The target was a type II toxin-antitoxin system PemK/MazF family toxin from Actinomycetota.

Target sequence: MWGCAVPGAGPHPVVILTVNRIAEPLSAVTVVLVTGSKGPAATHVRIGPEAGVTKYPESYVNCTDLHTVDKPRLRRRLGRLAPAEMRKVESNLRGVLGL

Starting antibody Fv, numbered sequentially along each chain: VH: EVQLVQSGAEVKKPGSSVKVSCKASGYTFTDDAMHWVRQAPGQGLEWIGYIFLYEDTIKYAQKFQGRVTLTSDKSTSTAYMELSSLRSEDTAVYYCARSLDVNPAMDVWGQGTTVTVSS VL: DIQMTQSPSSLSASVGDRVTITCRASEHVSYALSWYQQKPGKVPKLLIYNADFLEEGVPSRFSGSGSGTDFTLTISSLQPEDVATYYCQHVRKTPLTFGQGTRLEIK

The two are predicted to dock like this:
């Protein structure tokens, strides 16, 4: 979980989706945005406080909101998703992307 | 390099106002929040308020509500704090400090502005 | 308003000692807790954010722990340059209040 300056969308907490091995040599990564707005369980994953997001009372990974950002836009590490939370994000992304 | 440079020391009379400036450089001013914090001589840190510059959200500590005004000039990357109806207990060093919008930890601090209120 | 209470208010320790400073919030603040160091005559410096994340450039002898209402700053091996006043601050909801500070000195 990172604080990110997202072009056109402004500052948001984000989850990096690009796996470390692929991301290491690249100048940019794919991220999914975090929101304080509740949404359908098929697209929104509720995340716990260990993610380190303090901006919202409740936080959700919005799996419909994907961006490619240059690595320097990743400003600060905030925390981590639990393995179960990350699995739900992955599952929702497969559904959203038709994979 | 990220820097916050504040205006110079001020000596004020009770009942007057002071306006302190804080010029930011080395980062995108509107992506972050600007906090104001004061420290009376020999005392601890006291949070005054902040502006979330992307959203233009302003919040004050209730103690300062009605006496403090936080503003900014985005074209010059400068934040301002104005404190009115000054009293001797307002004598302090006033700091500006930056945080990320999403994480309000103040990671860059200005050098401080000494405000002295005396008759 | 959430009050932050630091303990102790001051302490002296020897170089190489393990030092522990505590901070208690009057309400649950989750992980929304920062620690700052202020050396005499200097501006405050961020050490720890989100309770246990070390700010870039801060020596690894500093660590934070806790969540909810009880938080701890630990210096694993005190150094002479660690003479300072230490402040906790919650960042859960406004006002973002500081603790009273803990003054740390070398014996």
């Amino acid at each position: 979980m990172w604080g990110c300056a997202v072009p056109g969308a402004g500052p948001h907490p984000v989850v990096i989706l690009t796996v470390n091995r692929i991301a290491e040599p690249l100048s940019a990564v794919t991220v999914v945005l975090v929101t304080g707005s509740k949404g359908p369980a098929a697209t929104h994953v509720r995340i716990g406080p260990e993610a380190g997001v303090t901006k919202y009372p409740e936080s959700y990974v919005n799996c419909t909101d994907l961006h490619t950002v240059d690595k320097p836009r990743l400003r600060r590490r905030l925390g981590r998703l639990a393995p179960a939370e990350m699995r739900k994000v992955e599952s929702n992304l497969r559904g959203v992307l038709g994979l | 390099e990220v820097q916050l440079v504040q205006s110079g020391a001020e000596v004020k009379k009770p009942g007057s106002s002071v306006k302190v400036s804080c010029k930011a450089s080395g980062y995108t001013f509107t992506d972050d929040a600007m906090h104001w914090v004061r420290q009376a001589p020999g005392q601890g840190l006291e949070w005054i308020g902040y502006i979330f510059l992307y959203e233009d959200t302003i919040k004050y500590a209730q103690k300062f509500q009605g006496r403090v005004t936080l503003t900014s000039d985005k074209s010059t990357s400068t934040a301002y704090m104005e404190l009115s109806s000054l009293r001797s207990e307002d004598t302090a060093v006033y700091y500006c400090a930056r945080s990320l919008d999403v994480n309000p930890a103040m990671d860059v601090w200005g050098q401080g502005t000494t405000v002295t209120v005396s008759s | 308003d959430i009050q932050m209470t630091q303990s102790p208010s001051s302490l002296s320790a020897s170089v190489g000692d393990r030092v522990t400073i505590t901070c208690r919030a009057s309400e649950h603040v989750s992980y929304a807790l920062s620690w700052y160091q202020q050396k005499p005559g200097k501006v405050p410096k961020l050490l720890i954010y989100n309770a246990d994340f070390l700010e870039e450039g801060v020596p690894s002898r500093f660590s934070g722990s806790g969540s909810g209402t009880d938080f701890t700053l630990t210096i694993s091996s005190l150094q002479p340059e660690d003479v300072a006043t230490y402040y906790c601050q919650h960042v859960r909801k406004t006002p973002l209040t500081f603790g009273q500070g803990t003054r740390l000195e070398i014996k």

Every structure and every effect on binding described here was predicted by computation, not measured.

The first mutant combined heavy-chain P104L in CDR-H3 with light-chain Y31G in CDR-L1, and it outperformed the starting design in silico. The proline had only grazed target T54, while the tyrosine had rested against target P49 and E50. Neither replacement made a lasting contact, so the contacts did not explain the gain. With both edits kept, this design became the template for further changes.

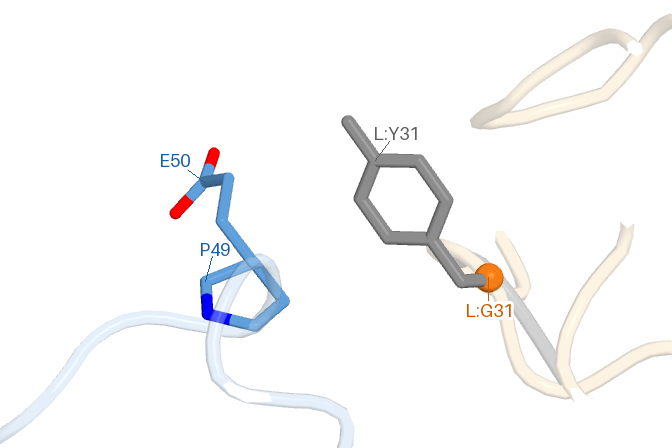
Light-chain Y31G beside target P49 and E50, with the old side chain in gray, the new one in orange and target residues in blue. The close-ups each come from a single predicted structure, whose polar contacts are dashed; the text goes by what most predictions agree on, which may be fewer bonds.

Heavy-chain D31V and L100F came next, and computed binding went down. In CDR-H1, valine settled against target P11, where aspartate had brushed target A5, P11 and R75. In CDR-H3, phenylalanine kept leucine's contact with target R75 and also reached G3, C4, A5 and P11. Touching more of the target did not make a better design, and both edits were dropped.

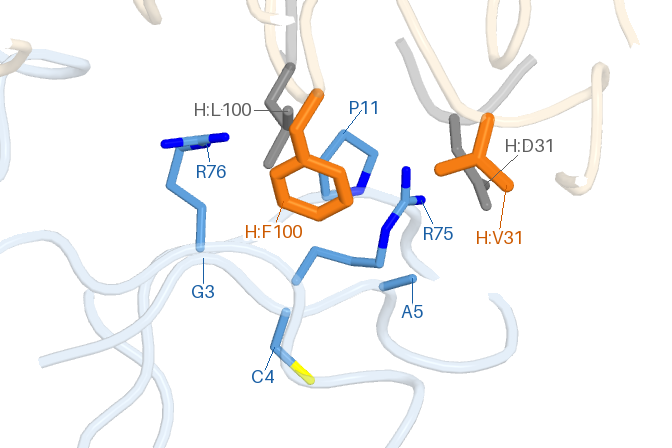
Heavy-chain L100F and D31V with target G3, C4, A5, P11, R75 and R76.

A mutant carrying heavy-chain D31E and Y54H underperformed the template in silico. The longer glutamate formed a salt bridge with target R75. In CDR-H2, however, histidine covered only target G10 and P11, whereas tyrosine had also covered A9. The smaller ring may have cost more than the bridge returned, though the edits were not tested separately.

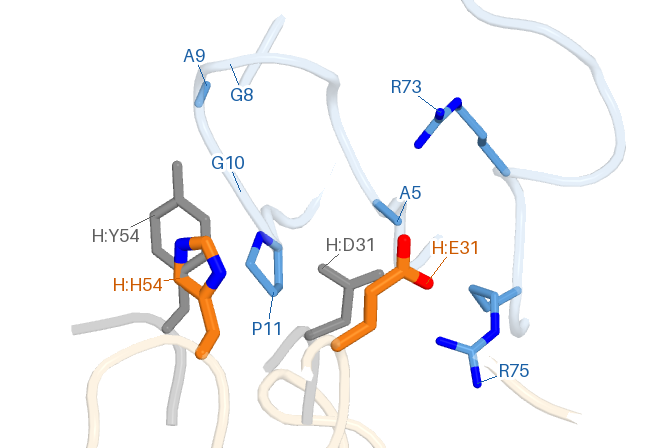
Heavy-chain Y54H and D31E with target residues including A9, G10, P11 and R75.

Heavy-chain R98G, at the base of CDR-H3, was expected to hurt binding badly. The arginine had sat close to target R75, an apparently unfavorable pairing of positive charges. Glycine removed that pairing but made no stable contact, and heavy-chain N103 lost its packing against target R76. The arginine may have supported the loop's shape in a way that flexible glycine could not.

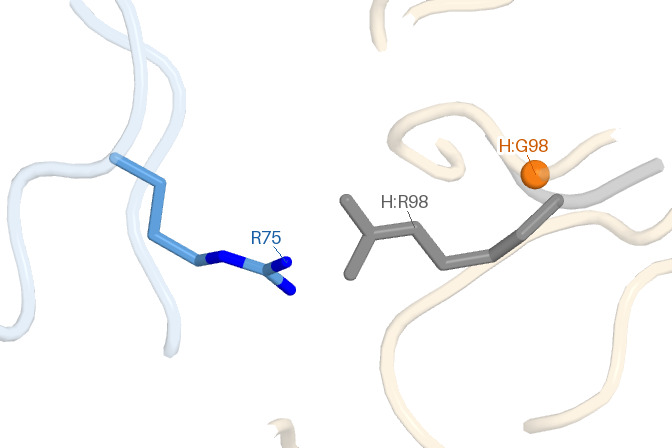
Heavy-chain R98G near target R75.

Pairing heavy-chain F52Y with light-chain R92W lowered computed binding. The CDR-H2 phenylalanine had leaned on target K55, which the more polar tyrosine only skimmed. In CDR-L3, tryptophan gave up arginine's faint contacts with target T54, Y56 and P57. Both sites loosened, so either could have been responsible.

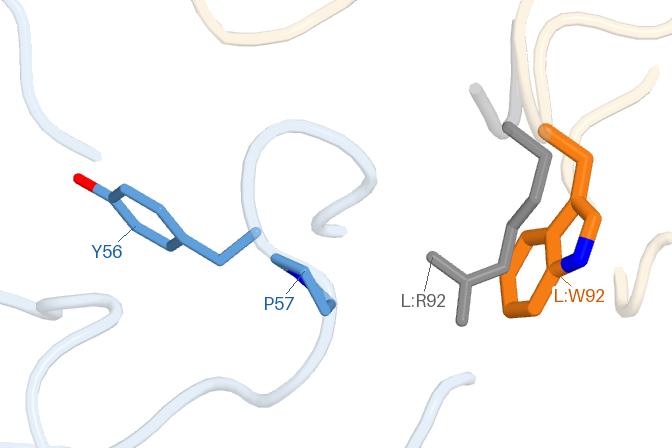
Light-chain R92W with target Y56 and P57.

With the framework edit light-chain Y49D, computed binding fell sharply. Tyrosine had lain against target R76 and hydrogen-bonded to the backbone of target R77. An acid might seem suited to those arginines, but aspartate probably lacked the ring's reach and surface. The mutant could not be placed reliably on the target, leaving its contacts uncertain.

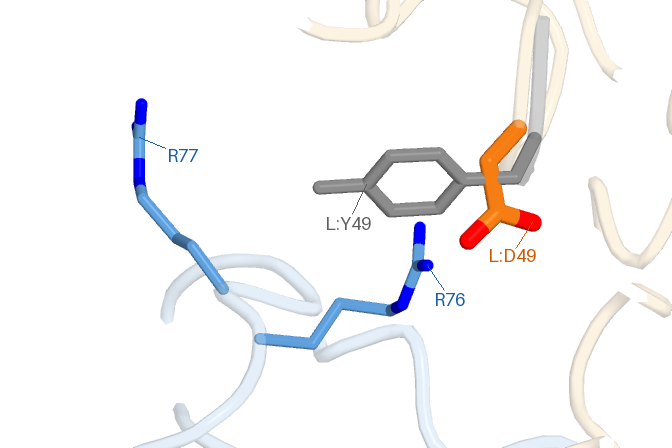
Light-chain Y49D, laid onto the template's pose, with target R76 and R77.

Light-chain E55K in CDR-L2 left computed binding about level. Glutamate had formed a salt bridge with target R76, and lysine found no regular partner. That bridge therefore seemed dispensable, perhaps because heavy-chain D107 also paired with the same arginine. The template kept its glutamate.

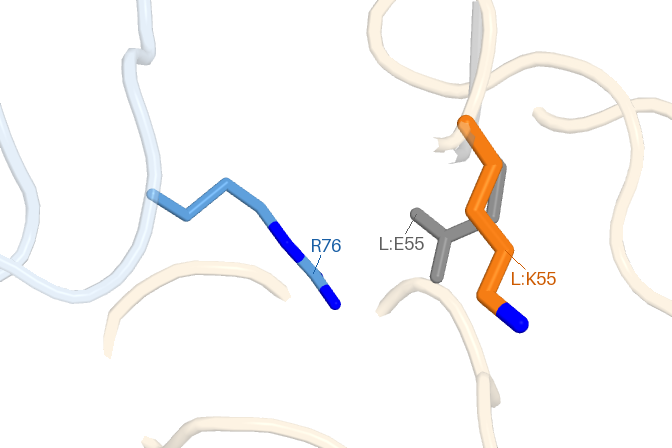
Light-chain E55K beside target R76.

Heavy-chain F52Y returned alongside heavy-chain D101Y, and the mutant underperformed by a wide margin in silico. Tyrosine 52 again made only glancing contact with target K55. In CDR-H3, tyrosine 101 still touched target P11, but it replaced aspartate's salt bridge to target K55 with packing and a hydrogen bond. Neighboring heavy-chain V102 also lost target P11. The result suggested that a neutral ring was a poor substitute for the charge pair, although D101Y was not tested alone.

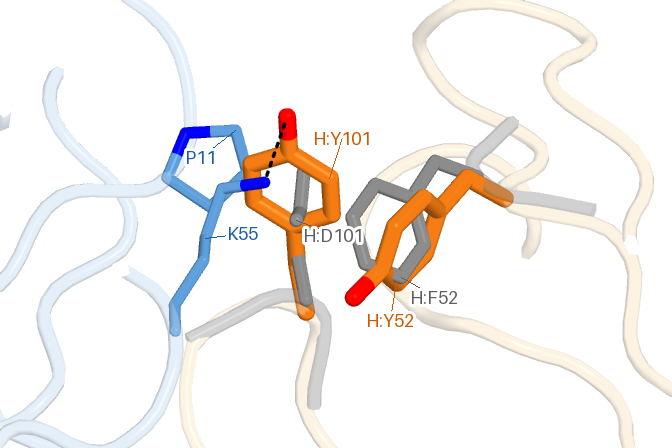
Heavy-chain D101Y and F52Y with target P11 and K55.

Heavy-chain F52D together with light-chain F53L was expected to help binding. Aspartate gave up the ring's contact with target K55 without forming a salt bridge, while leucine in CDR-L2 preserved the packing against target R77 and L78. Elsewhere, heavy-chain Y54 gained a hydrogen bond to the backbone of target A9. The smaller side chains may have let the loops settle more favorably, but neither edit could be credited alone. Both entered the template.

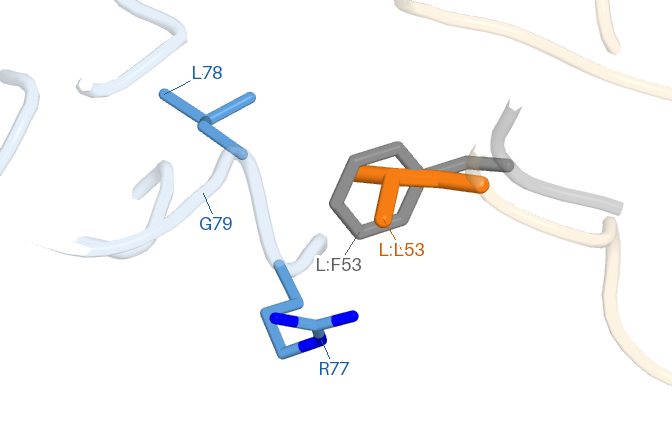
Light-chain F53L with target R77, L78 and G79.

Computed binding dropped steeply when heavy-chain L100A was combined with light-chain Y49R. Alanine touched target R76 instead of R75, and arginine lay against target L78, abandoning tyrosine's hold on R76 and the R77 backbone. The antibody also shifted. Heavy-chain D32 switched its salt bridge from target R75 to R76, and heavy-chain D101 lost target P11. New contacts, including a bridge from heavy-chain D52 to target K55, did not compensate. Adding a positive charge beside the target's arginines may have contributed to the rearrangement.

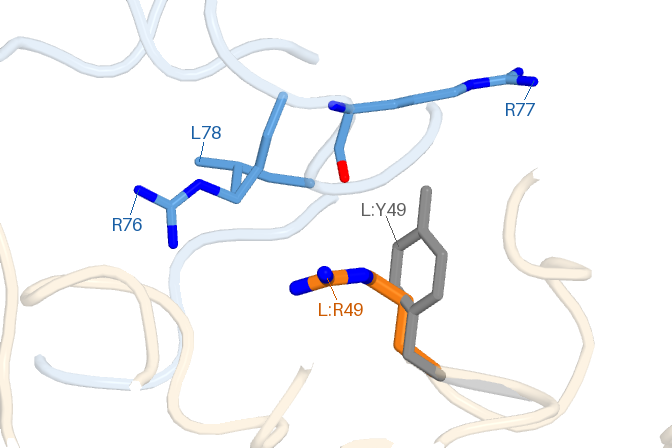
Light-chain Y49R with target R76, R77 and L78, the template laid onto the mutant's pose.

The conservative pair heavy-chain D101N and light-chain Y49F greatly underperformed in silico. Asparagine stayed against target P11 but lost the salt bridge to K55. Phenylalanine stayed against target R76 but, lacking a hydroxyl, lost the bond to the R77 backbone. Heavy-chain V102 and N103 traded packing on target P11 and R76 for hydrogen bonds to the backbone of target T54 and G52. Similar shape was apparently not enough, and at least one of the lost polar interactions probably mattered.

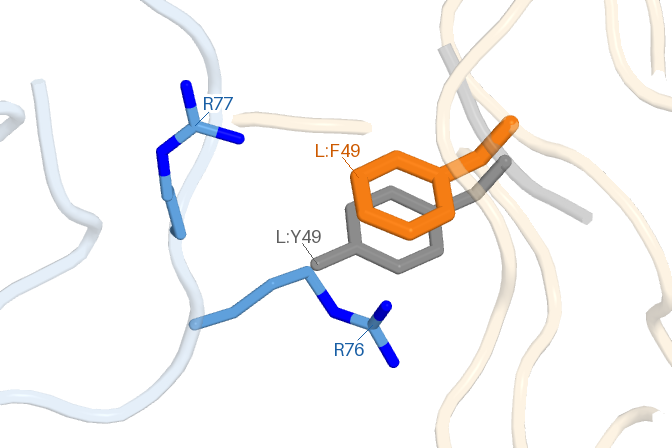
Light-chain Y49F with target R76 and R77.

Light-chain G31K revisited CDR-L1, and computed binding went up. Glycine had offered no lasting contact, whereas lysine rested against target E50. No salt bridge was modelled, but a long, positive side chain plausibly suited this acidic spot on a target helix. The lysine joined the template.

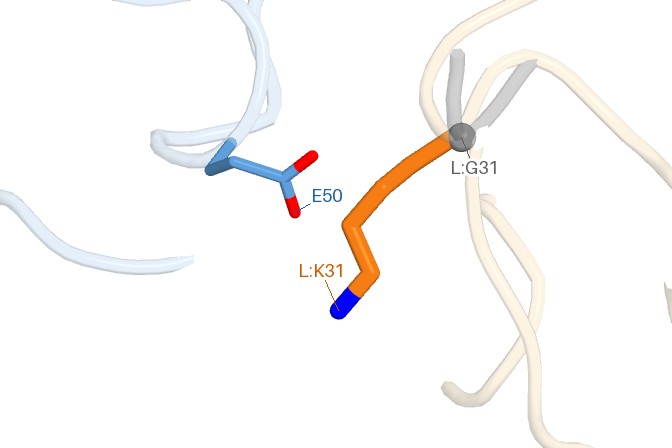
Light-chain G31K beside target E50.

Tried alone, heavy-chain L100F was expected to hurt binding. Leucine had contacted target R75 and R76, while phenylalanine spread over G3, C4, A5, P11 and R75 and left R76. Heavy-chain V102 gained target G3, but heavy-chain E55 lost its salt bridge to target K55, and light-chain K31 lost target E50. Accommodating the larger ring seemed to disturb other parts of the interface.

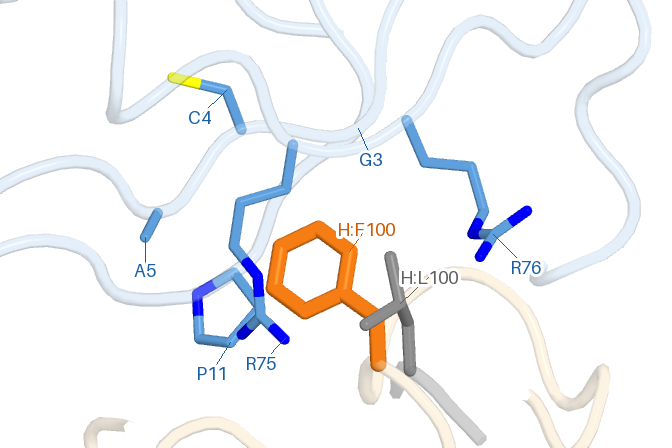
Heavy-chain L100F with target G3, C4, A5, P11, R75 and R76.

The heavy-chain Y54I mutant underperformed in silico. Tyrosine had covered target G10 and P11 and hydrogen-bonded to the A9 backbone, while isoleucine retained only P11. Heavy-chain E55 also lost its bridge to target K55, and heavy-chain V102 slipped off target P13. As with histidine earlier, a shorter side chain appeared unable to span this stretch.

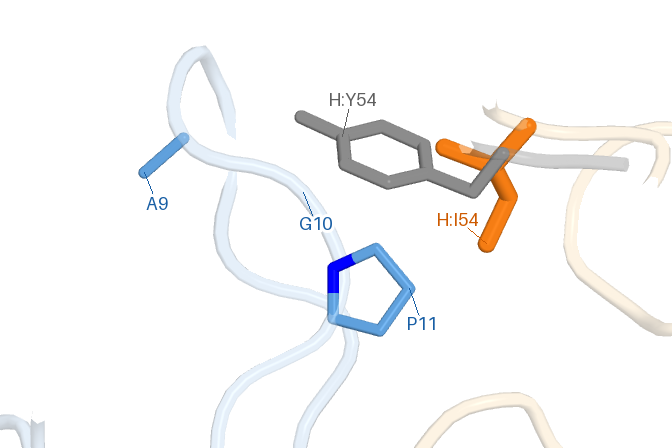
Heavy-chain Y54I with target A9, G10 and P11.

Heavy-chain A105S with light-chain S30G made little difference to computed binding. Neither alanine nor serine at the CDR-H3 position engaged the target steadily. Glycine in CDR-L1 lost serine's contact with target P49, which apparently counted for little. Neither edit was kept.

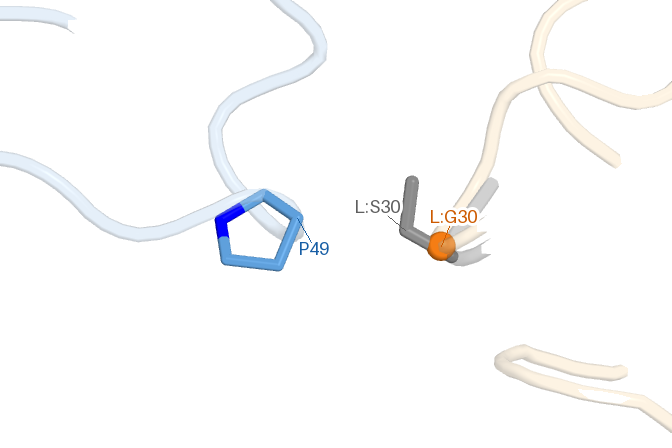
Light-chain S30G beside target P49.

The best design overall carried heavy-chain F52D and P104L with light-chain Y31K, reached by way of glycine, and F53L. It far outperformed the starting antibody in silico, and its interface was predicted with confidence.

Final sequence: VH: EVQLVQSGAEVKKPGSSVKVSCKASGYTFTDDAMHWVRQAPGQGLEWIGYIDLYEDTIKYAQKFQGRVTLTSDKSTSTAYMELSSLRSEDTAVYYCARSLDVNLAMDVWGQGTTVTVSS VL: DIQMTQSPSSLSASVGDRVTITCRASEHVSKALSWYQQKPGKVPKLLIYNADLLEEGVPSRFSGSGSGTDFTLTISSLQPEDVATYYCQHVRKTPLTFGQGTRLEIK

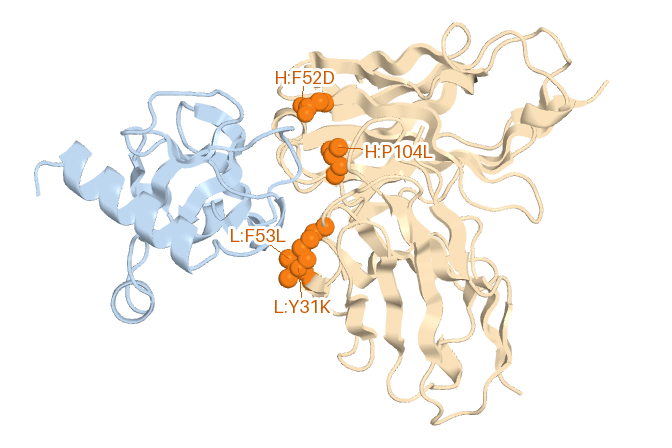
The whole final complex, with the target in pale blue, the antibody in pale orange and side chains that differ from the start as orange spheres.

Against this target, the predictions favored tyrosines that both packed and hydrogen-bonded to backbone: light-chain Y49 at target R76 and R77, and heavy-chain Y54 along target A9 to P11. In heavy-chain CDR-H3, they favored arginine at 98 despite the nearby like charge, a medium-sized leucine at 100 and, judging from paired edits, aspartate at 101 facing target K55. Lysine was preferred over glycine at light-chain 31, opposite target E50, and smaller residues at heavy-chain 52 and light-chain 53 were favored as a pair. Heavy-chain D32, E55 and D107 supplied further salt bridges, heavy-chain V102 and N103 added packing, and light-chain N50 bonded to target backbone, though none of these was varied.

The predictions argued against replacing either tyrosine, placing glycine at heavy-chain 98, putting an aromatic ring at heavy-chain 100 or neutralizing heavy-chain 101. New contacts did not raise predicted binding when they came at the expense of these features.